# Minibinder design against a Ysc84 actin-binding domain-containing protein

The target is a Ysc84 actin-binding domain-containing protein from unclassified Gemmatimonadota.

Target sequence, possibly a single domain: MVALLLQLLQVPSQTPPINPACERVLSAARVGRIAGVAGVHLVPRDPSKGAGGICNYALAGDTLLVIVMISRSSHTMQQFEATKVGSIGLLNQQPVSGLGDEAFTYGQYGEDLLVRKGNVLVGVTTFLRTIRRPARVQGPRLSRDQLVAVAQEVLTRS

Starting binder sequence: MKKEPSEKAMEKMRKLLSRFGEVIKESDDDEFGDIFKNFQSNMKKYGPDGSPFQWYALAKDLLEKFPDSDEADEIFEELLDVFDIILDKEE

A model of the two together, with the target as the first chain:
Amino acid sequence: MVALLLQLLQVPSQTPPINPACERVLSAARVGRIAGVAGVHLVPRDPSKGAGGICNYALAGDTLLVIVMISRSSHTMQQFEATKVGSIGLLNQQPVSGLGDEAFTYGQYGEDLLVRKGNVLVGVTTFLRTIRRPARVQGPRLSRDQLVAVAQEVLTRS
Amino acid sequence: MKKEPSEKAMEKMRKLLSRFGEVIKESDDDEFGDIFKNFQSNMKKYGPDGSPFQWYALAKDLLEKFPDSDEADEIFEELLDVFDIILDKEE
């Protein structure tokens, strides 16, 4: 009850600020160049919700293109290995050489990438192109090479 | 000592997965339903030591499957908030 009332009191800004860490490690312009598309923007996120390093990149009309997650922790190896052996991580798992200390793509269509470098994890996931009614997947919005390029940029600037 | 915040995050996750299941029932999509059931089974098997990146990937799939659903958008944002809590609770 009280939490709902506090939500109704709304923050003065109706558009939350862009997380500065996201712009520093991977600008929307750089994502656009990697993906070969125009109009990429960072989706604003309320910084009071956390500093976990989740960066949502969207096209015009707020269609999500790619999401980057960055984690720094002393449990990086445990989190990496848990992903490798989890059911979704096992889907279409393919190692990626030359990226961080260890990396692999996964997901039913190769749409997810996880990279570990030291105590940093970088997750990159892209959205799928679909034809609605019936929903049919035509492939990831970013290719494997584009996912790798995104992750490499984040690692370079992290 | 950190069990209380982790338990709160896991309880929020369980509620969100229940709402997720309601959205999936309305879709009548057997393939996505099977993926979700397998994810739920792995959550029960691995518990809170599971991979937040897998939960995040599943939340993203929800948005893709139901791009016009306000409920799916809300579930996705709440899952991101839970993931921020889990990822920030290191050390």

All structures and binding outcomes here come from prediction, not measurement.

## The binder's helices and connecting loops

Round 1 gives the binder tryptophan in place of both loop residue Pro67 and helix 4 residue Asp84, and asparagine in place of nearby Leu87. Predicted affinity goes down. Neither the start nor this variant docks convincingly, so contacts cannot explain the drop.

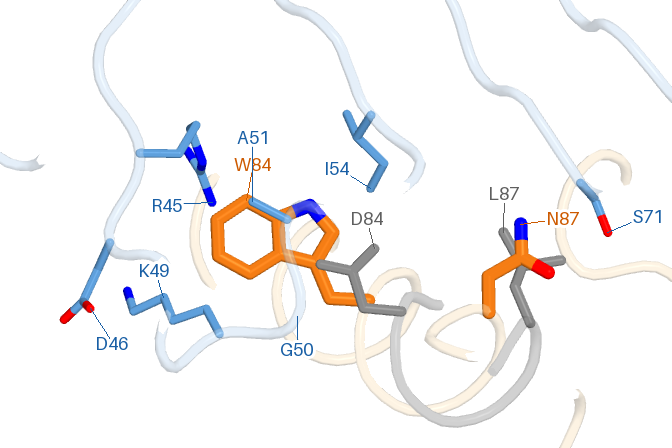
Binder Trp84 and Asn87 with target Arg45, Ile54 and Ser71; close-ups show old side chains in gray, new ones in orange and target residues in blue. These views use one predicted model apiece and draw its polar contacts as dashes; the description keeps to bonds found in a majority of the models.

Round 2 tries asparagine in place of Leu58 and glutamine in place of Lys60 on helix 3, with serine in place of Asp81 on helix 4. The predicted verdict is a loss. No reliable pose emerges, though asparagine and serine both tend to weaken helices, which may contribute.

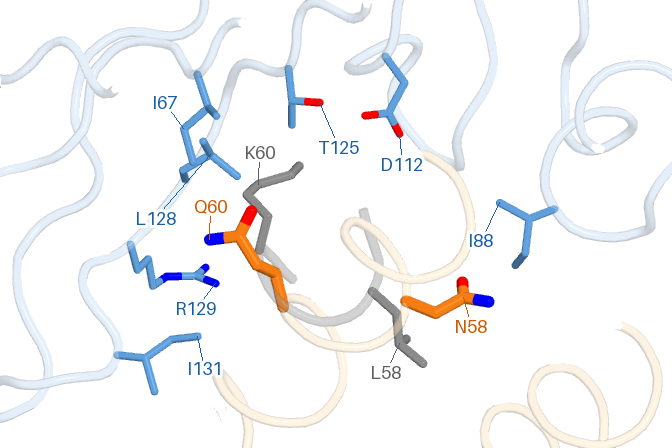
Binder Gln60 and Asn58 with target Ile88, Asp112 and Thr125.

Round 3 puts asparagine in place of Ile35, alanine in place of Glu64 and serine in place of Asp84, on helices 2, 3 and 4 respectively. For predicted binding, the combination is detrimental. The binder's placement remains uncertain, leaving the cause open.

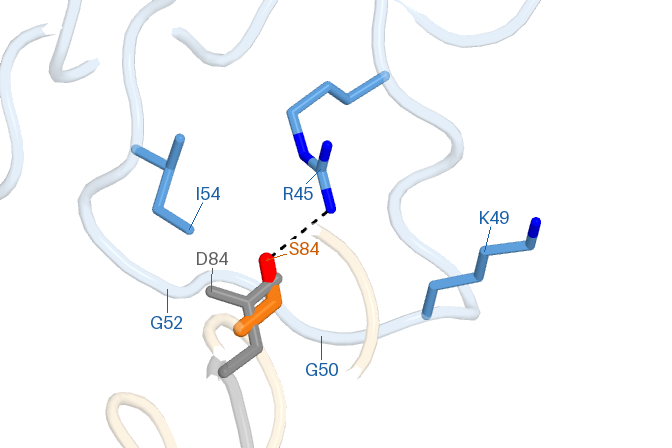
Binder Ser84 with target Arg45, Lys49 and Ile54.

Round 4 introduces histidine in place of loop residue Ser51 and alanine in place of Lys60. Computed affinity falls. Helix 3 loses a positive charge, but there is no dependable interface to interpret. The start remains the best design so far.

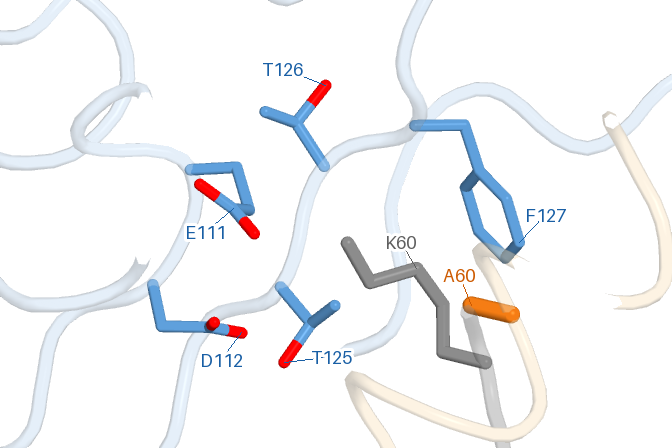
Binder Ala60 with target Glu111, Asp112 and Phe127.

Round 5 puts methionine in place of Leu80 and glutamate in place of Ile85, both on helix 4. The modelled verdict is a gain, and both changes carry forward. The binder now adopts a credible pose, yet Met80 only grazes target Ile54 and Glu85 has no consistent partner. Any benefit may be indirect, perhaps because a charge at position 85 helps define which helix face points toward solvent.

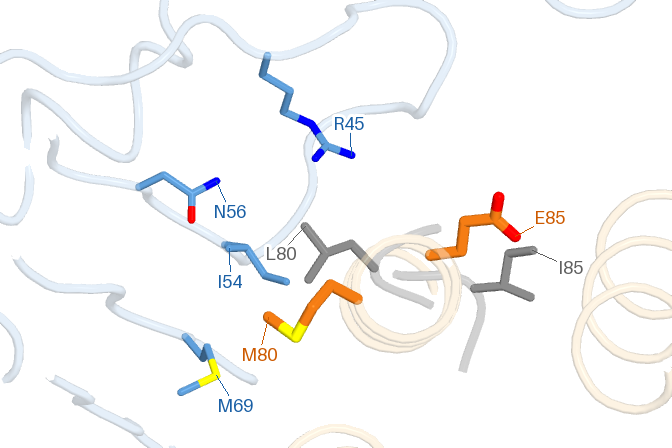
Binder Met80 and Glu85 with target Arg45, Ile54 and Met69.

## The hydrophobic patch and its polar surroundings

Round 6 combines asparagine in place of Gln54 on helix 3 with leucine in place of Lys2 and glutamine in place of Glu91 at the chain ends. As far as predicted binding goes, the set is detrimental. Beforehand, Gln54 rests against target Ala82 and hydrogen-bonds to its backbone, Glu91 brushes target Arg72, and Lys2 makes no lasting contact. The variant has no trustworthy pose to show which change matters.

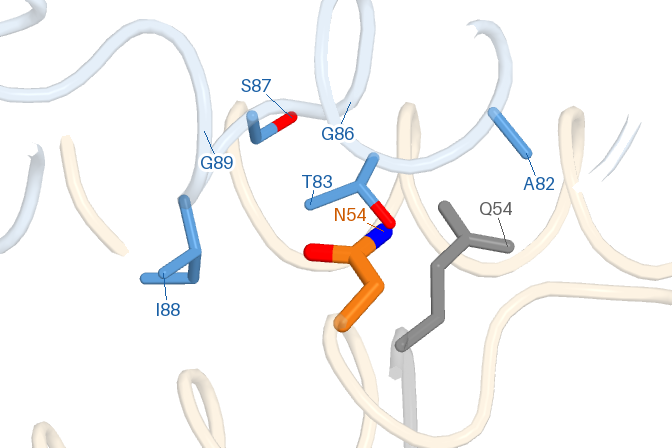
Binder Asn54 with target Ala82, Thr83 and Gly86.

Round 7 alters helix 3 with leucine in place of Phe53, methionine in place of Tyr56 and aspartate in place of Glu64. Predicted affinity drops sharply, and the docking becomes uncertain. In the best design so far, Phe53 nestles among target Met69, Thr83, Leu114, Leu121 and Gly123. Tyr56 lies against target Met69 and Phe127 and hydrogen-bonds to target Asp112 and Thr125. Leucine probably fills the patch less well, and methionine lacks the hydroxyl for those bonds. Aspartate, meanwhile, retains a negative charge that previously sits close to target Glu111.

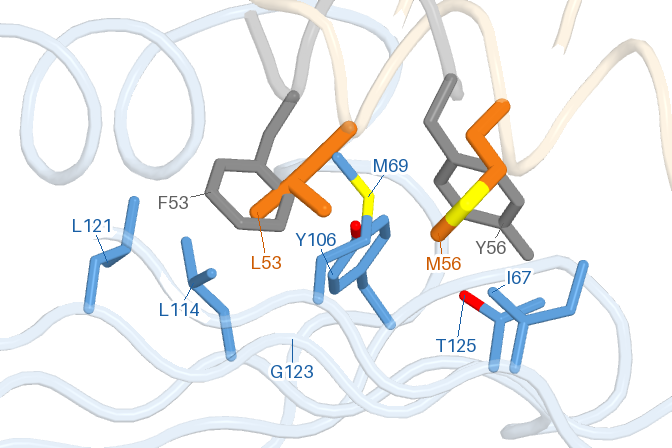
Binder Leu53 and Met56 with target Met69, Leu114, Leu121 and Thr125.

Round 8 puts tyrosine in place of Pro67 in the loop and of Asp73 and Leu87 on helix 4. The computed verdict is a large loss, with no reliable pose. Before the change, Pro67 makes a backbone hydrogen bond to target Arg136, Asp73 forms salt bridges with target Arg133 and Arg136, and Leu87 fits against target Gly53, Ile54, Ile70 and Ser71. Tyrosine cannot supply the charge at position 73 and may be too bulky at 87.

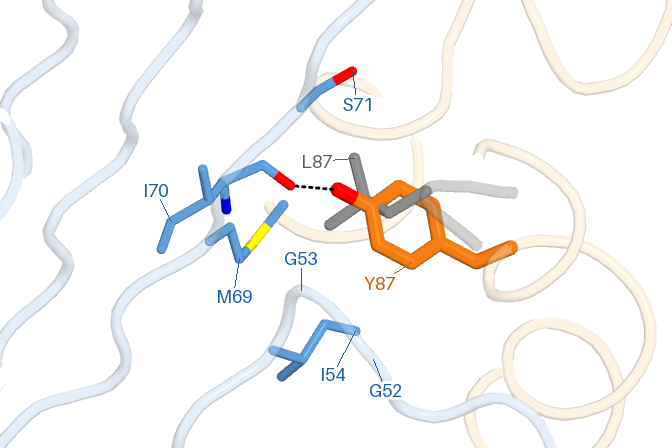
Binder Tyr87 with target Gly53, Ile54, Ile70 and Ser71.

Round 9 uses valine in place of both Ile35 and Phe53, and methionine in place of Leu63 on helix 3. For modelled binding, this is strongly detrimental, and the pose is unresolved. Ile35 ordinarily leans on target Ile88, while Leu63 only skims target Arg129 and Arg136. Removing the Phe53 ring from its hydrophobic patch is a likely cause, though it is not isolated.

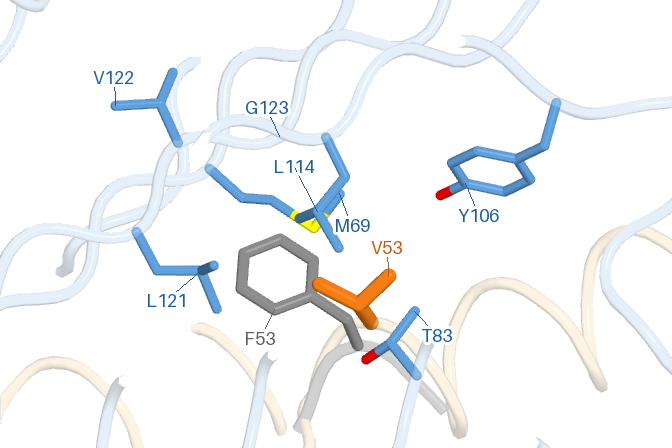
Binder Val53 with target Met69, Thr83, Leu114 and Leu121.

Round 10 repeats leucine in place of Lys2 and asparagine in place of Gln54, leaving Glu91 intact. Expected affinity falls steeply, again without a settled pose. The pair is therefore unfavorable here even without Gln91. Its effect cannot be divided between the residue beside target Ala82 and the new hydrophobic side chain near the binder's N-terminus.

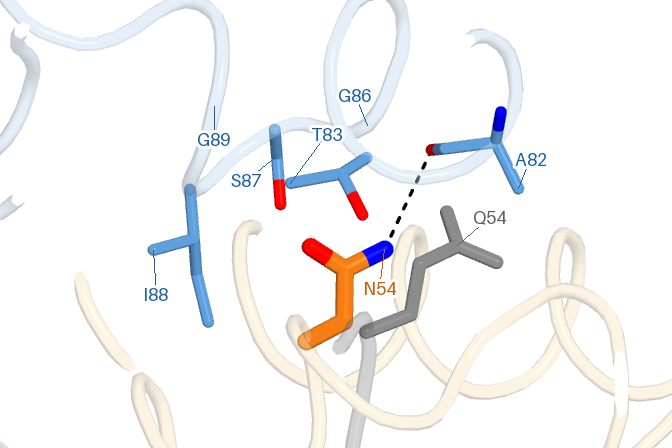
Binder Asn54 with the target stretch that includes Ala82, Gly86 and Ser87.

Round 11 tries valine in place of loop residue Phe66 and glutamate in place of Asp84. The predicted verdict is a loss, and the variant's placement is unclear. Phe66 has only glancing contact with target Arg136, whereas Asp84 forms a salt bridge with target Arg45 and hydrogen-bonds to the backbone of target Gly53 and Ile54. Glutamate keeps the charge, but its extra methylene may misalign these bonds.

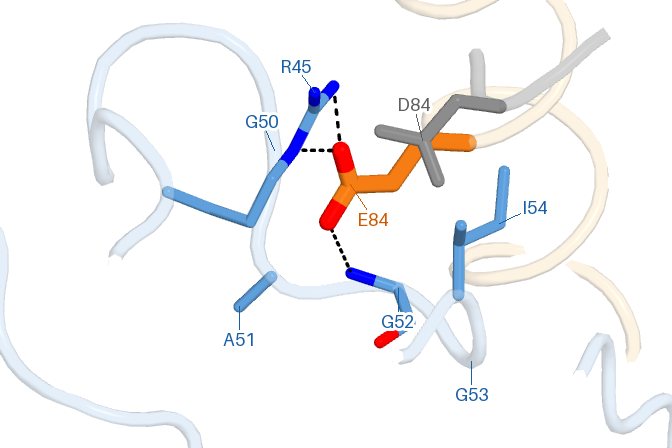
Binder Glu84 with target Arg45, Gly53 and Ile54.

## Helix 3 and the loop that follows it

Round 12 puts valine in place of Ala57 and alanine in place of Leu63 on helix 3, with glycine in place of Asp88 on helix 4. For predicted binding, the set is beneficial and becomes the best design so far. Where Ala57 barely reaches target Ser87, Val57 presses against it and target Tyr106. Ala63 settles against target Phe127 and Arg129, and binder residues 63, 66 and 67 gain backbone hydrogen bonds with that arginine. Binder Glu64 also meets target Phe127, suggesting that the smaller residue 63 permits a closer approach. These gains apparently outweigh the loss of Asp88's hydrogen bonds to the backbone of target Ala51 and Gly52.

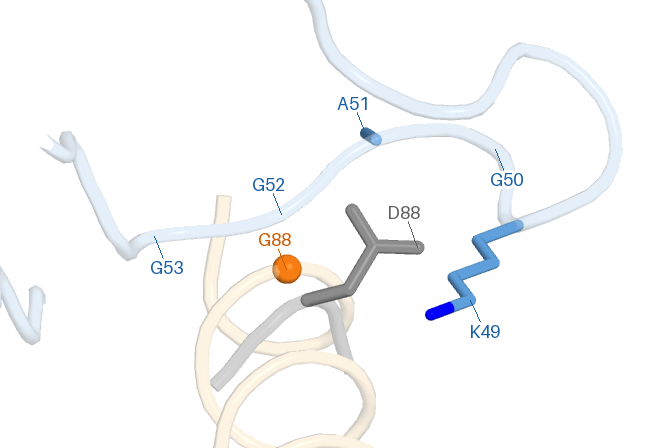
Binder Gly88 with the target loop from Lys49 to Gly53.

Round 13 introduces tryptophan in place of loop residue Asp68 and glutamine in place of Asp70 on helix 4. Computed affinity drops sharply, and no dependable pose remains. Asp68 lies at the fringe of target Arg129 and Arg136, and Asp70 forms a salt bridge with the latter. Removing both acids probably weakens attraction to this basic region.

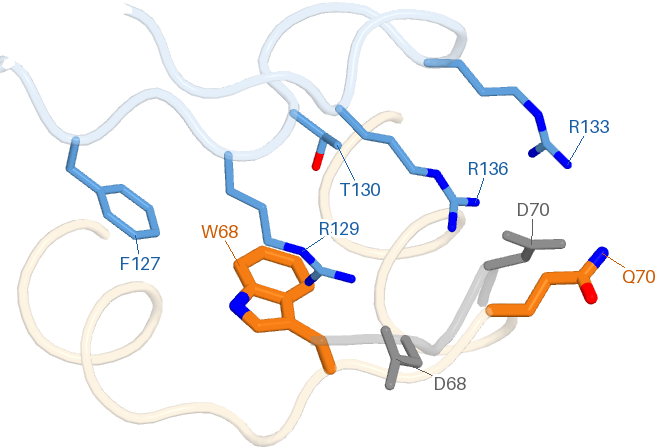
Binder Trp68 and Gln70, laid onto the earlier design's pose, with target Arg129, Arg133 and Arg136.

Round 14 combines tyrosine in place of Phe53, methionine in place of Lys60 and glutamate in place of Asp68. The modelled verdict is a large loss, with uncertain docking. Methionine cannot reproduce the salt bridges from Lys60 to target Glu111 and Asp112, and tyrosine may force a hydroxyl into the largely nonpolar patch. Either could matter more than the conservative change at peripheral position 68.

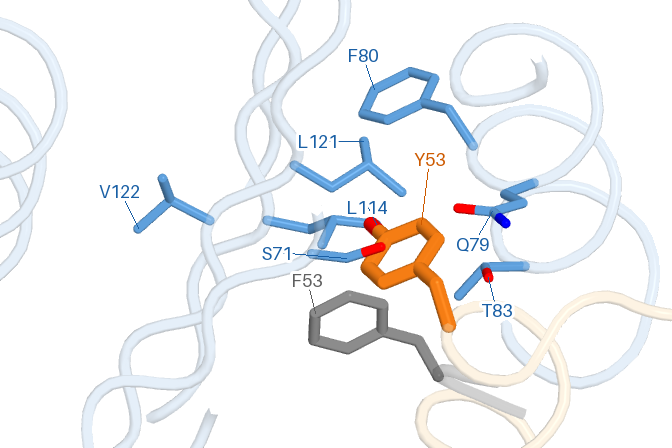
Binder Tyr53, laid onto the earlier design's pose, with target Thr83, Leu114 and Leu121.

Round 15 puts asparagine in place of Gln54, glutamine in place of Glu64 and, on helix 4, tyrosine in place of Phe76. As far as predicted binding goes, the changes are beneficial, and all carry forward. Gln64 stays against target Phe127 and sheds the charge near target Glu111, plausibly relieving repulsion. The ring at 76 shifts from target Phe127 and Thr130 to Arg129. Binder Glu91 gains hydrogen bonds to target Ser73 and Ser74, while binder Glu90 loses its bond to target Ser71. Asn54 touches the target only lightly, but its presence shows that asparagine can be tolerated there.

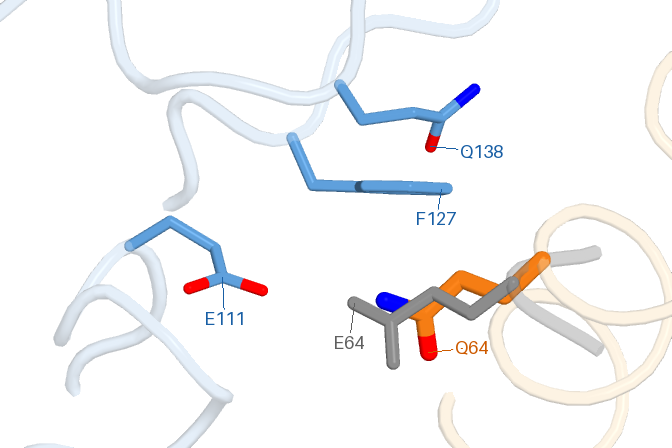
Binder Gln64 with target Glu111, Phe127 and Gln138.

## The edges of the interface

Round 16 tries glycine in place of Val57, aspartate in place of Glu77 on helix 4 and glutamine in place of Glu91. Predicted affinity goes down. Gly57 gives up packing against target Ser87 and Leu90 and may loosen helix 3, while Gln91 loses hydrogen bonds to target Ser73, Ser74 and His75. A new salt bridge from Asp77 to target Arg133, and contacts from binder Ser51 to target Gln79 and Ala82, apparently fail to compensate.

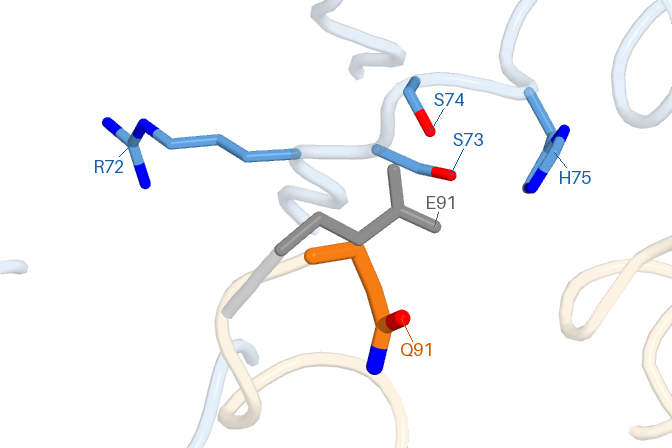
Binder Gln91 with target Arg72, Ser73, Ser74 and His75.

Round 17 puts leucine in place of Asp61 on helix 3 and aspartate in place of both Glu74 and Glu77 on helix 4. The computed verdict is a gain, and the changes are kept. Asp61 only grazes target Ser87 and Gly89, whereas Leu61 finds a hydrophobic partner in target Leu90. The two glutamates scarcely engage the target, but both aspartates form salt bridges with its Arg133, and Asp77 also pairs with its Arg129. The shorter acids may hold their charges in better positions. Binder Glu90 regains its bond to target Ser71, although Glu91 loses those to target Ser73 and Ser74.

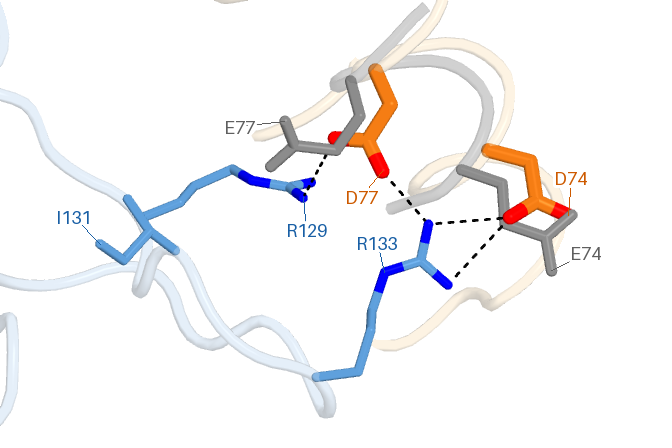
Binder Asp77 and Asp74 with target Arg129, Ile131 and Arg133.

## The whole interface

The best design overall carries the changes from rounds 5, 12, 15 and 17. It has a confidently modelled interface and is predicted to bind far better than the start.

Final binder sequence: MKKEPSEKAMEKMRKLLSRFGEVIKESDDDEFGDIFKNFQSNMKKYGPDGSPFNWYVLAKLLAQKFPDSDEADDIYDELMDVFDEILGKEE

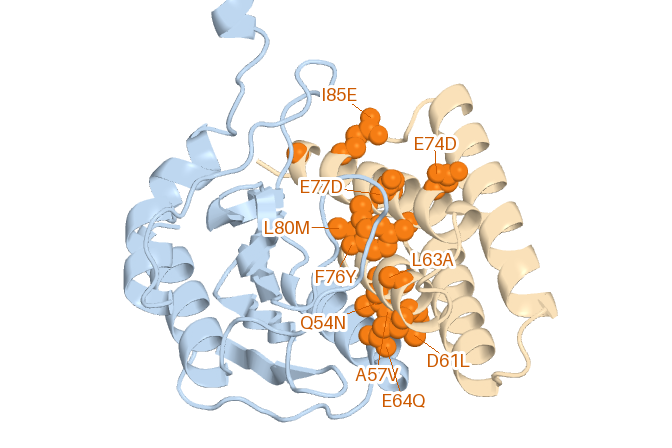
The final complex, with the target in pale blue, the binder in pale orange and side chains that differ from the start as orange spheres.

Because every round combines changes, preferences at single positions are inferences. On binder helix 3, the predictions favor Phe53 in the patch around target Met69, Leu114 and Leu121, Tyr56 hydrogen-bonding to target Asp112 and Thr125, and Lys60 pairing with target Glu111 and Asp112. They also favor aliphatic side chains at 57 and 61 against target Leu90, with a small residue at 63 and a neutral one at 64 beside target Phe127.

On binder helix 4, they favor aspartates at 73, 74 and 77 facing target Arg129 and Arg133, at 81 facing target Lys49, and at 84 meeting target Arg45 and the backbone of Gly53 and Ile54. Binder Phe83 and Leu87 supply nonpolar packing near target Met69.

The predictions argue against shrinking Phe53 or adding a hydroxyl to it, removing the Tyr56 ring or the Lys60 charge, and putting glycine at 57. They likewise disfavor neutralizing acids near the target's arginines, replacing Asp84 even with glutamate, and making position 87 polar or aromatic.